A tyrosine on an exposed strand marks this site on the HPr-rel-A system PqqD family peptide chaperone from Alphaproteobacteria, the target of a nanobody. All structures and binding effects described here are computed, and none has been measured.

Target sequence: MTQKIRRNDDVFTAPVDGTILLLNAETGSYHGLSPVASRIWELLADPTDETALVSQLLAEFAVTPEQCAREVTDFLAALRARGLIDET

Starting nanobody: QVQLVESGGGSVQAGGSLRLSCAASGSTSSISYVGWFRQAPGKEREGVAALSTRSGSAYYANSVKGRFTVSLDNAKNTVYLQMNSLKPEDTALYYCAALEPSSSDSLFVDFETYWGQGTQVTVSA

In silico complex, binder last:
């Protein structure tokens, strides 16, 4: 069963100077996102899955499917480790 | 090491204005962003505004956009939050936070975060 992923609703998202700043309300921690990572964060506003994310990014960026899949997987793992996403 | 002291809080009637100050001292040269946050009784802390110390660009939560303005006085190492058209729902303890980059990779920048003690804002109907 494919889990749906979306960004945690308790995270304050502040795009400043080409960086998205995230506050995790539960931890009180700030994180900055690179411009590429910021696009993935925007797409996580609605429930989605890894395959859908990869498909959307391939439509928007000139990147190989293999590179895109690796980067999406790595980024989701990093978000998960920081408590920034919910999975169902 | 960065120390932050907020001031300027107080009581005001709805429609009024207040200006909060966040004075920074210590090793402030590597601070990249300053944020304003608030926490009302019985509620979770929420972000209000964020400011880049390099460009002066700012972002505001939708609930305060058009009413609040953040600014920086580099000479005094002080960030201000100008709060206009205040509403009872703006009543909260207001905090500033200073963000110093601590690590980064191609996807993330993590920050060491310094917090002030907070200043109370109370808005009467």
């Amino acid at each position: 069963m494919t889990q749906k992923i979306r960004r945690n609703d308790d995270v304050f998202t502040a795009p400043v100077d080409g960086t998205i700043l995230l506050l995790n309300a539960e931890t009180g921690s700030y994180h900055g996102l690179s411009p590429v990572a910021s696009r993935i964060w925007e797409l996580l506003a609605d429930p989605t899955d890894e395959t859908a994310l990869v498909s959307q990014l391939l439509a928007e960026f000139a990147v190989t499917p293999e590179q895109c899949a690796r980067e999406v997987t790595d980024f989701l793992a990093a978000l998960r480790a920081r408590g920034l996403i919910d999975e169902t | 090491q960065v120390q932050l002291v907020e001031s300027g809080g107080g009581s005001v009637q709805a429609g009024g204005s207040l200006r909060l100050s966040c004075a920074a001292s210590g090793s402030t040269s590597s601070i990249s962003y300053v944020g304003w946050f608030r926490q009302a009784p019985g509620k979770e802390r929420e972000g209000v505004a964020a400011l880049s110390t390099r460009s002066g660009s700012a972002y505001y939560a939708n609930s305060v956009k058009g009413r609040f303005t953040v600014s920086l006085d580099n000479a005094k190492n002080t960030v201000y939050l100008q709060m206009n058209s205040l509403k009872p729902e703006d009543t909260a303890l207001y905090y500033c936070a200073a963000l110093e980059p601590s690590s980064s990779d191609s996807l993330f920048v993590d920050f060491e975060t310094y917090w002030g003690q907070g200043t109370q804002v109370t808005v009467s109907a």

Numbering is sequential along each chain, not by an antibody scheme. The binder's CDR3 covers that tyrosine, target Tyr30, and a neighbouring helical patch, while CDR1 and CDR2 meet the target between Phe12 and Leu21. All mutations are in the binder and are made on the parent sequence, the best design so far.

## Round 1

Asp105 changes to Ser, Leu107 to Tyr, Phe108 to Ile and Thr113 to Val. Asp105 has no steady partner, Leu107 touches target Ala37 and Phe75, and Thr113 grazes target Tyr30. Phe108 sits among target His31, Leu33, Phe75, Ala78, Leu79 and Arg82.

The set is predicted to be neutral and is not kept. Ile108 retains the same partners and Tyr107 adds target Glu71, suggesting that the patch accepts several hydrophobic shapes.

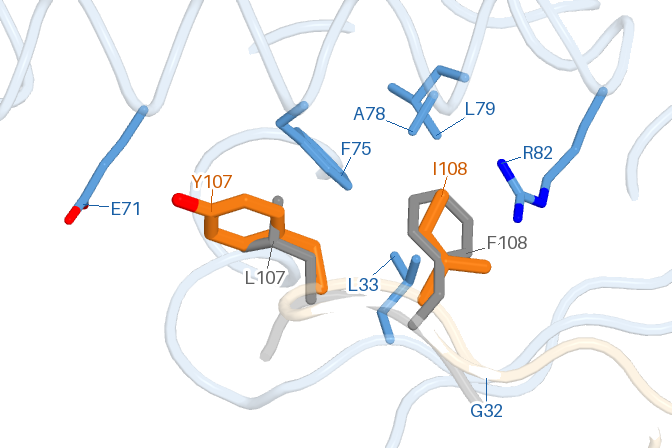
Phe108 to Ile and Leu107 to Tyr near target Leu33, Glu71 and Phe75, with old side chains gray, new ones orange and target residues blue. Each close-up shows one of several predicted models, with close polar atoms joined by dashes; the discussion ignores those that don't recur across predictions.

## Round 2

In CDR2, Leu51 becomes Met and Tyr59 becomes Ile. Leu51 brushes target Val16, while Tyr59 lies against target Phe12, Ala14 and Pro15. The variant ranks worse and is dropped. It cannot be placed reliably, perhaps because this strand suits a flat ring at 59.

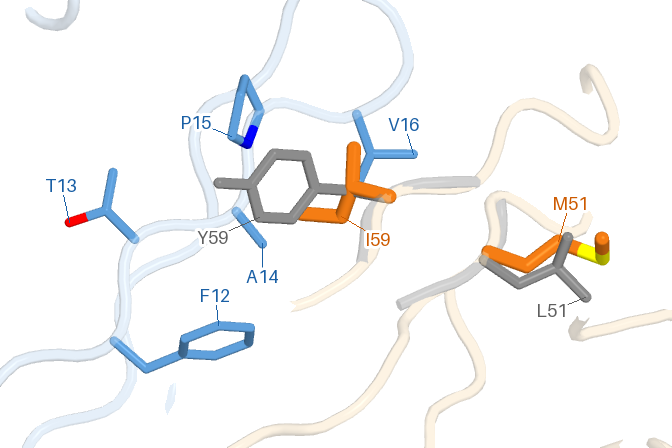
Tyr59 to Ile and Leu51 to Met, overlaid on the parent pose beside target Phe12 to Val16.

## Round 3

The mutations are Tyr33 to Gln and Phe108 to Leu. Tyr33, in CDR1, contacts target Val16 and Leu21 and hydrogen-bonds to target Thr19; Phe108 occupies the helical patch. Predicted binding is weaker, so the parent sequence stands. No dependable pose emerges, though polar Gln plausibly covers the two aliphatic residues poorly.

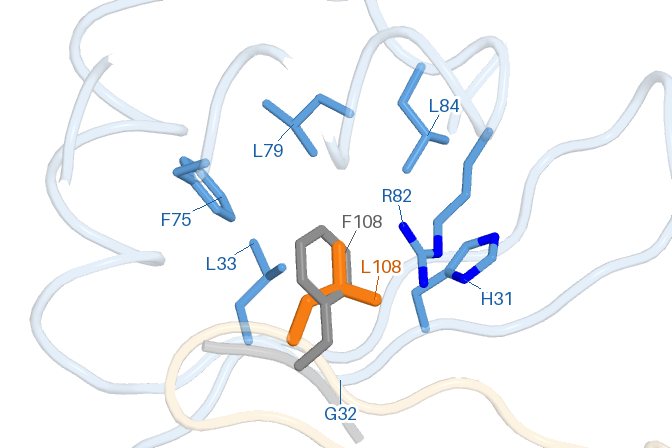
Phe108 to Leu among target Leu33, Phe75 and Leu79.

## Round 4

Tyr33 to Arg accompanies Leu107 to Ala, replacing the ring on target Val16 and Leu21 and the side chain on target Ala37 and Phe75. The pair is predicted to be deleterious and is discarded. Its placement is uncertain, but both changes may remove hydrophobic packing.

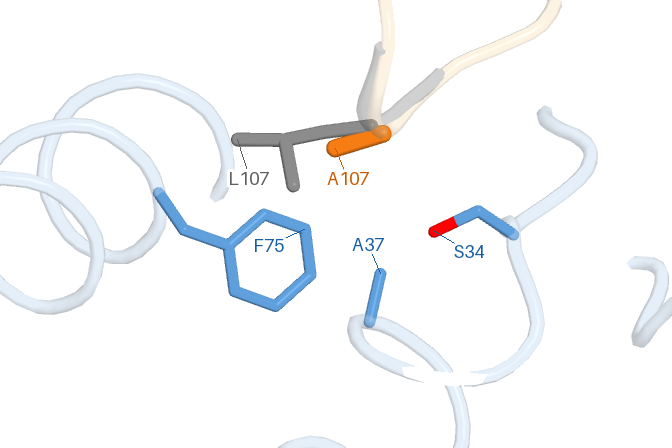
Leu107 to Ala beside target Ser34, Ala37 and Phe75.

## Round 5

Tyr33 to Arg now comes with Ser55 to Tyr, where the CDR2 serine hydrogen-bonds to target Asp17. This ranks worse and is not retained. The pose is unresolved, and any attraction between Arg33 and target Asp17 apparently fails to offset the lost ring or the added bulk.

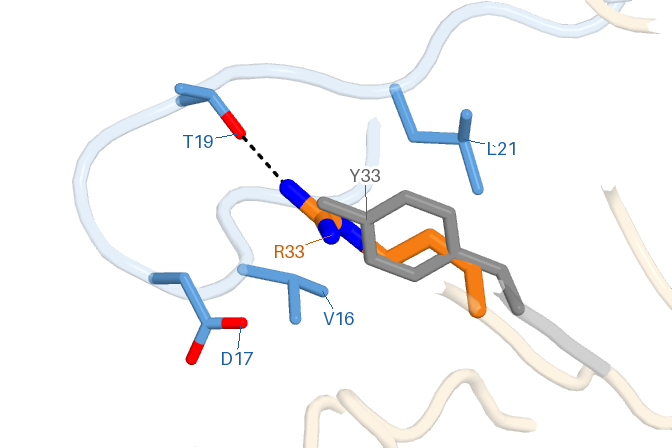
Tyr33 to Arg near target Val16, Asp17, Thr19 and Leu21.

## Round 6

Tyr33 becomes Val and Phe111 becomes Trp. Both rings touch target Leu21, and Phe111, in CDR3, also meets target Tyr30 and His31. The mutations are predicted to destabilize the complex and are dropped. Without a reliable pose, one guess is that Val is too short or Trp too large.

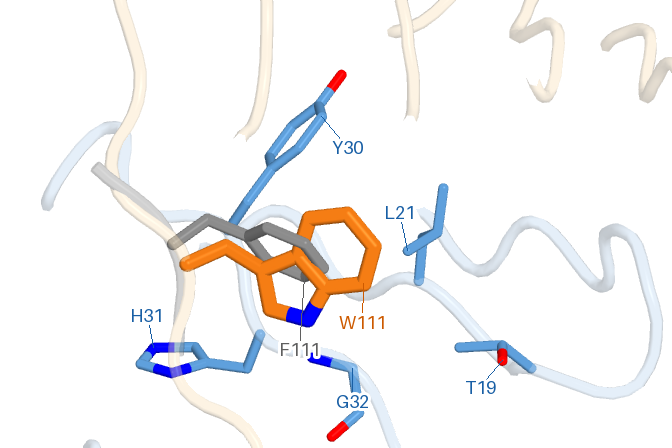
Phe111 to Trp, overlaid on the parent pose near target Leu21, Tyr30 and His31.

## Round 7

Ser52 changes to Arg and Leu99 to Met. Ser52 hydrogen-bonds to target Asp17 from CDR2, and Leu99 rests on target Tyr30 from CDR3. Predicted binding is weaker, leaving the parent sequence in place. The geometry is unclear, but Arg may be too long for the serine's niche despite its complementary charge.

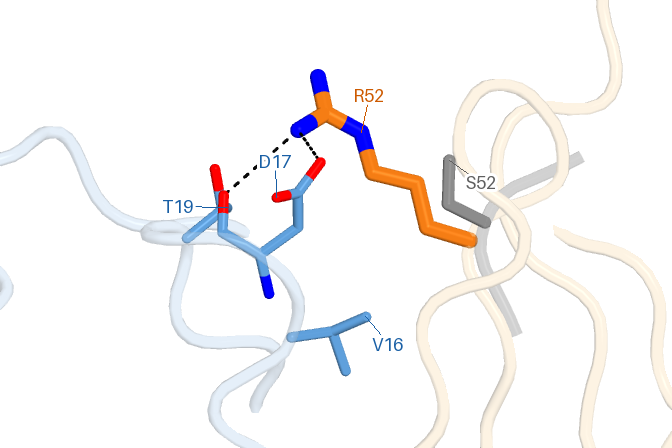
Ser52 to Arg beside target Val16, Asp17 and Thr19.

## Round 8

Tyr33 to Phe and Phe111 to Val alter both rings on target Leu21. The variant ranks about the same and is not adopted. The binder shifts: Phe33 meets target Ala14 and Leu21, while Val111 keeps target Leu21 and Tyr30. This suggests that the ring at 33 matters more than its hydroxyl.

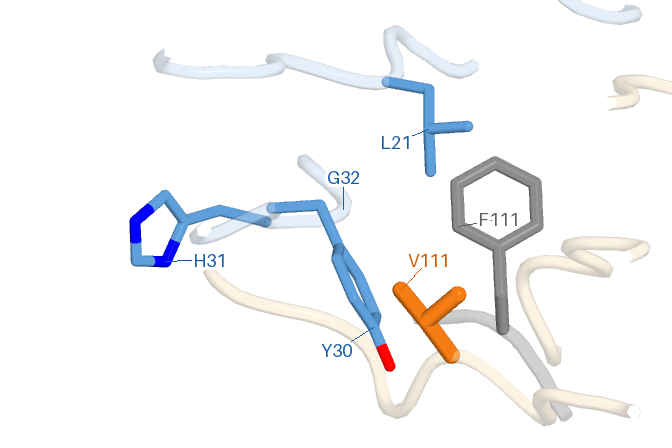
Phe111 to Val near target Leu21 and Tyr30, with the old binder overlaid on the new pose.

## Round 9

Leu51 becomes Val, Tyr59 Leu, Leu107 Ile and Phe108 Trp. The first two face the target's Phe12 to Val16 strand, and the others share target Phe75. The combination is predicted to be deleterious and is set aside. No clear pose results; ring loss at 59 or crowding at 108 could contribute.

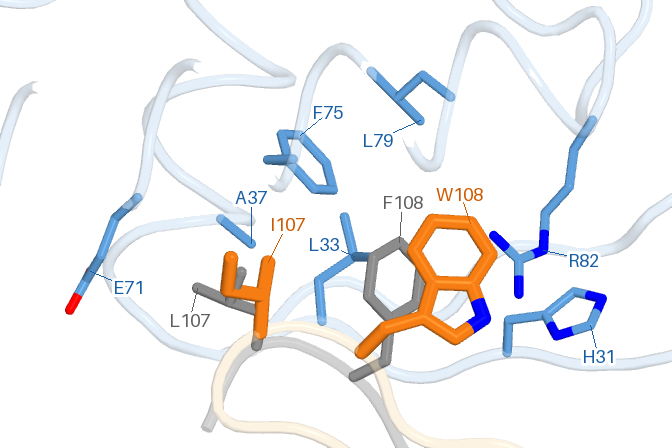
Phe108 to Trp and Leu107 to Ile near target Leu33, Ala37 and Phe75.

## Round 10

Ser52 to Asn is paired with Asp110 to Gln. Ser52 bonds to target Asp17, while Asp110, in CDR3, hydrogen-bonds to target His31 and forms a salt bridge with target Arg82. The design ranks worse and is dropped. Its contacts are uncertain, but neutral Gln cannot make the charge pair, a plausible cost.

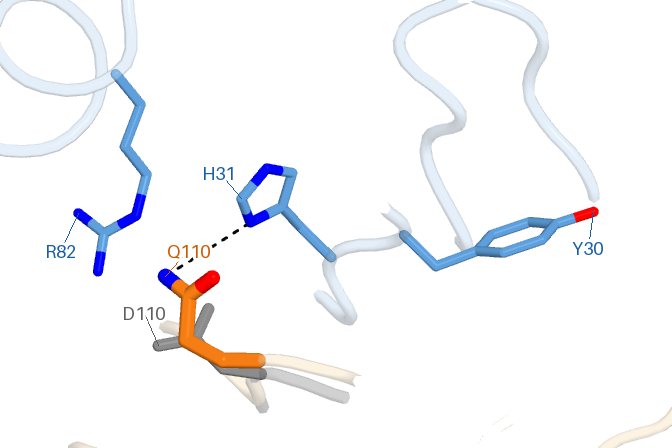
Asp110 to Gln beside target His31 and Arg82.

## Round 11

Two serines touching target Asp17 are replaced, Ser52 by Leu and Ser57 by Asn. This is predicted to destabilize the complex, and the parent sequence remains. Again no trustworthy pose accompanies a larger residue at 52, hinting that the acid prefers a small hydrogen-bond donor.

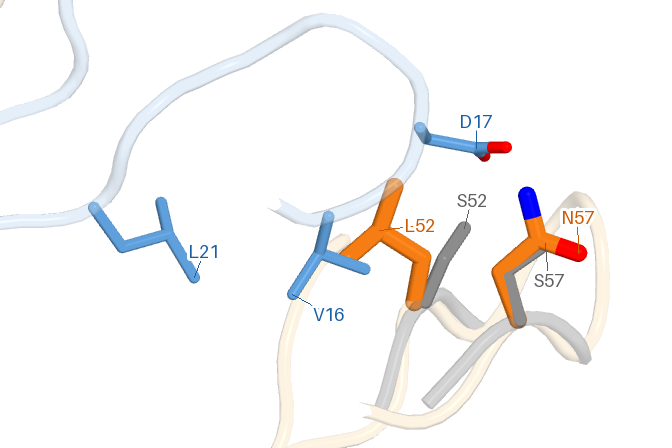
Ser52 to Leu and Ser57 to Asn, overlaid on the parent pose around target Asp17.

## Round 12

Leu107 becomes Phe and Val109 becomes Thr. Their backbones hydrogen-bond to target Ser34 and Gly32, respectively, and Leu107 touches target Ala37 and Phe75. The modelled interface improves, giving a new parent sequence. Both backbone bonds persist, and Phe107 also reaches target Asp74. Wider helix coverage or a more polar residue at 109 may be responsible.

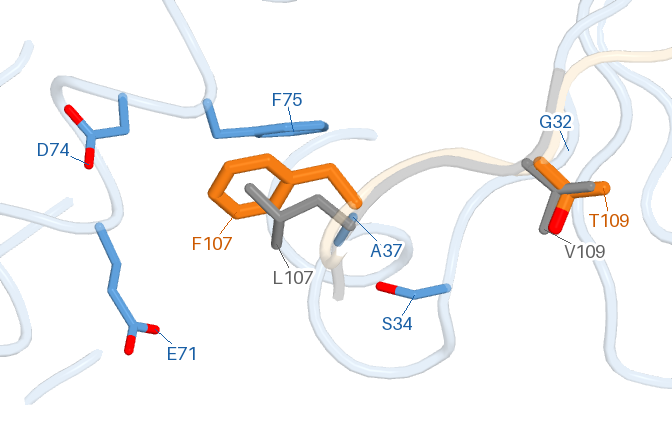
Leu107 to Phe and Val109 to Thr near target Gly32, Ser34, Asp74 and Phe75.

## Round 13

Arg54 changes to Ser, Ser106 to Gly, Glu112 to Lys and Thr113 to Ala. Arg54 skims target Asp17, the Ser106 backbone bonds to target Ser34, Glu112 lacks a steady partner, and Thr113 touches target Tyr30.

Predicted binding is stronger, and all four carry forward. Their contacts are unchanged and do not explain the gain, although framework Trp115 replaces binder Phe37 against target Tyr30.

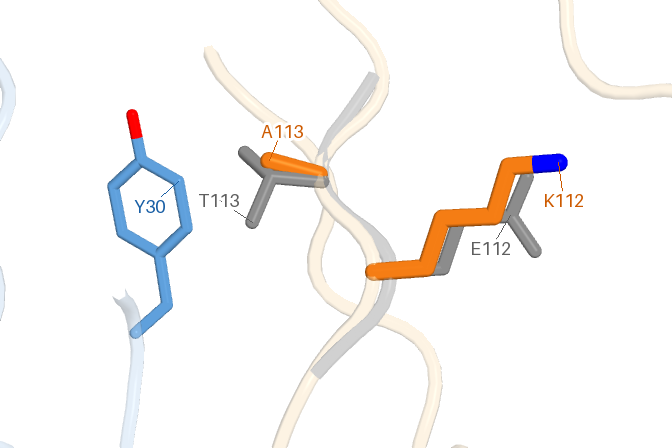
Thr113 to Ala and Glu112 to Lys with target Tyr30.

## Round 14

Ser32 to Arg joins Phe108 to Ile. Ser32, in CDR1, makes no lasting contact, whereas Phe108 fills the patch around target Leu33 and Phe75. The pair is predicted to be beneficial and enters the parent sequence. Arg32 finds no steady partner, Ile108 keeps the patch except target Leu79, and binder Trp115 gains a hydrogen bond to target Tyr30. CDR3 may settle differently, but neither mutation can be credited alone.

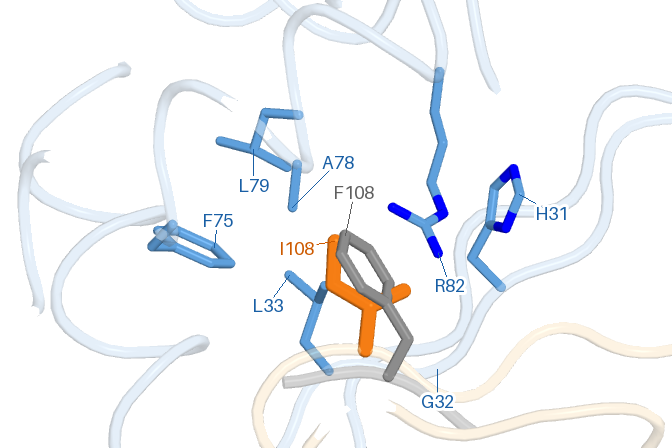
Phe108 to Ile among target Leu33, Phe75, Ala78 and Arg82.

## Round 15

Tyr59 becomes Phe and Thr109 reverts to Val. Tyr59 covers target Phe12, Ala14 and Pro15, and Thr109 pairs its backbone with target Gly32. The modelled interface deteriorates, so neither is kept. Those contacts survive, and binder Asp105 even gains a salt bridge to target Arg82. The contacts leave the decline unexplained, though each mutation removes a hydroxyl.

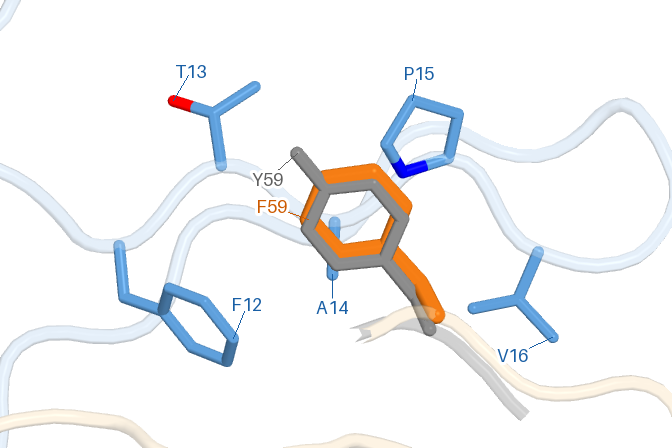
Tyr59 to Phe against target Phe12, Ala14 and Pro15.

## Round 16

The mutations are Tyr59 to Val, Ile108 to Asp, Thr109 to His and Phe111 to Lys. The old residues meet the target at Phe12, the helical patch, Gly32 and Tyr30, respectively. The variant ranks far worse and is discarded. It has no credible pose, probably in part because two charges are brought against largely hydrophobic surfaces.

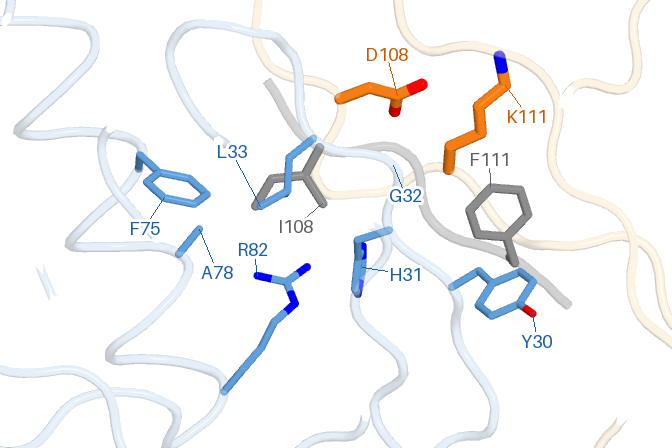
Ile108 to Asp and Phe111 to Lys near target Tyr30, Leu33 and Phe75.

## Round 17

Tyr59 changes to His and Phe107 to Met. Tyr59 lies on target Phe12, Ala14 and Pro15, and Phe107 now touches target Glu71 and Phe75. The pair is predicted to stabilize the complex and is kept. His59 preserves the packing and adds a hydrogen bond to the backbone of target Thr13. Met107 contacts target Val36, Ala37 and Phe75. The polar ring, the flexible hydrophobic chain or both may fit more closely.

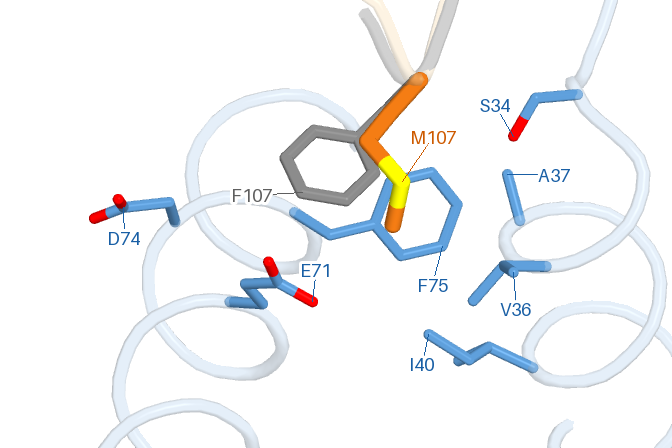
Phe107 to Met beside target Val36, Ala37 and Phe75.

## Final design

The round 17 design is the best overall and ranks far better than the start. It carries Arg32, Ser54, His59, Gly106, Met107, Ile108, Thr109, Lys112 and Ala113.

Final sequence: QVQLVESGGGSVQAGGSLRLSCAASGSTSSIRYVGWFRQAPGKEREGVAALSTSSGSAHYANSVKGRFTVSLDNAKNTVYLQMNSLKPEDTALYYCAALEPSSSDGMITDFKAYWGQGTQVTVSA

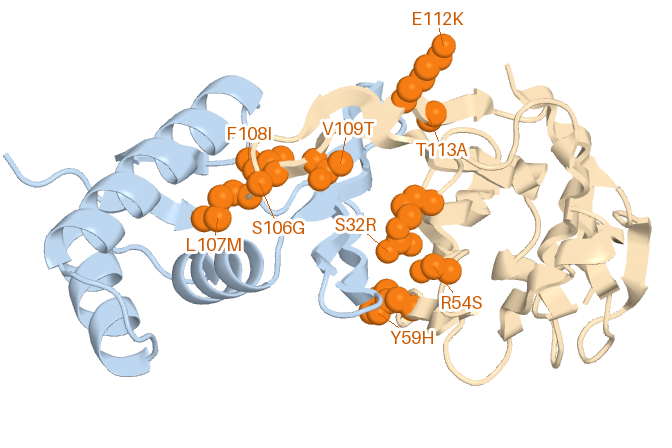
The final complex, with the target pale blue, the binder pale orange and side chains that differ from the start as orange spheres.

No mutation is tested alone, so each preference is an inference. In CDR3, the predictions favor a sizeable hydrophobic residue at 107, such as Met, and Ile or Phe at 108 against target Phe75. They also favor Thr109, Asp110 opposite target His31 and Arg82, and a nonpolar residue at 111. The backbones of 107, 109 and 111 pair with target Ser34, Gly32 and Tyr30.

Across the rest of the site, the predictions favor an aromatic ring at binder position 33, small hydroxyl side chains at 52, 55 and 57 around target Asp17, and a ring that can hydrogen-bond at 59. They disfavor larger residues at 52, aliphatic ones at 59, and charges at 33, 108 or 111.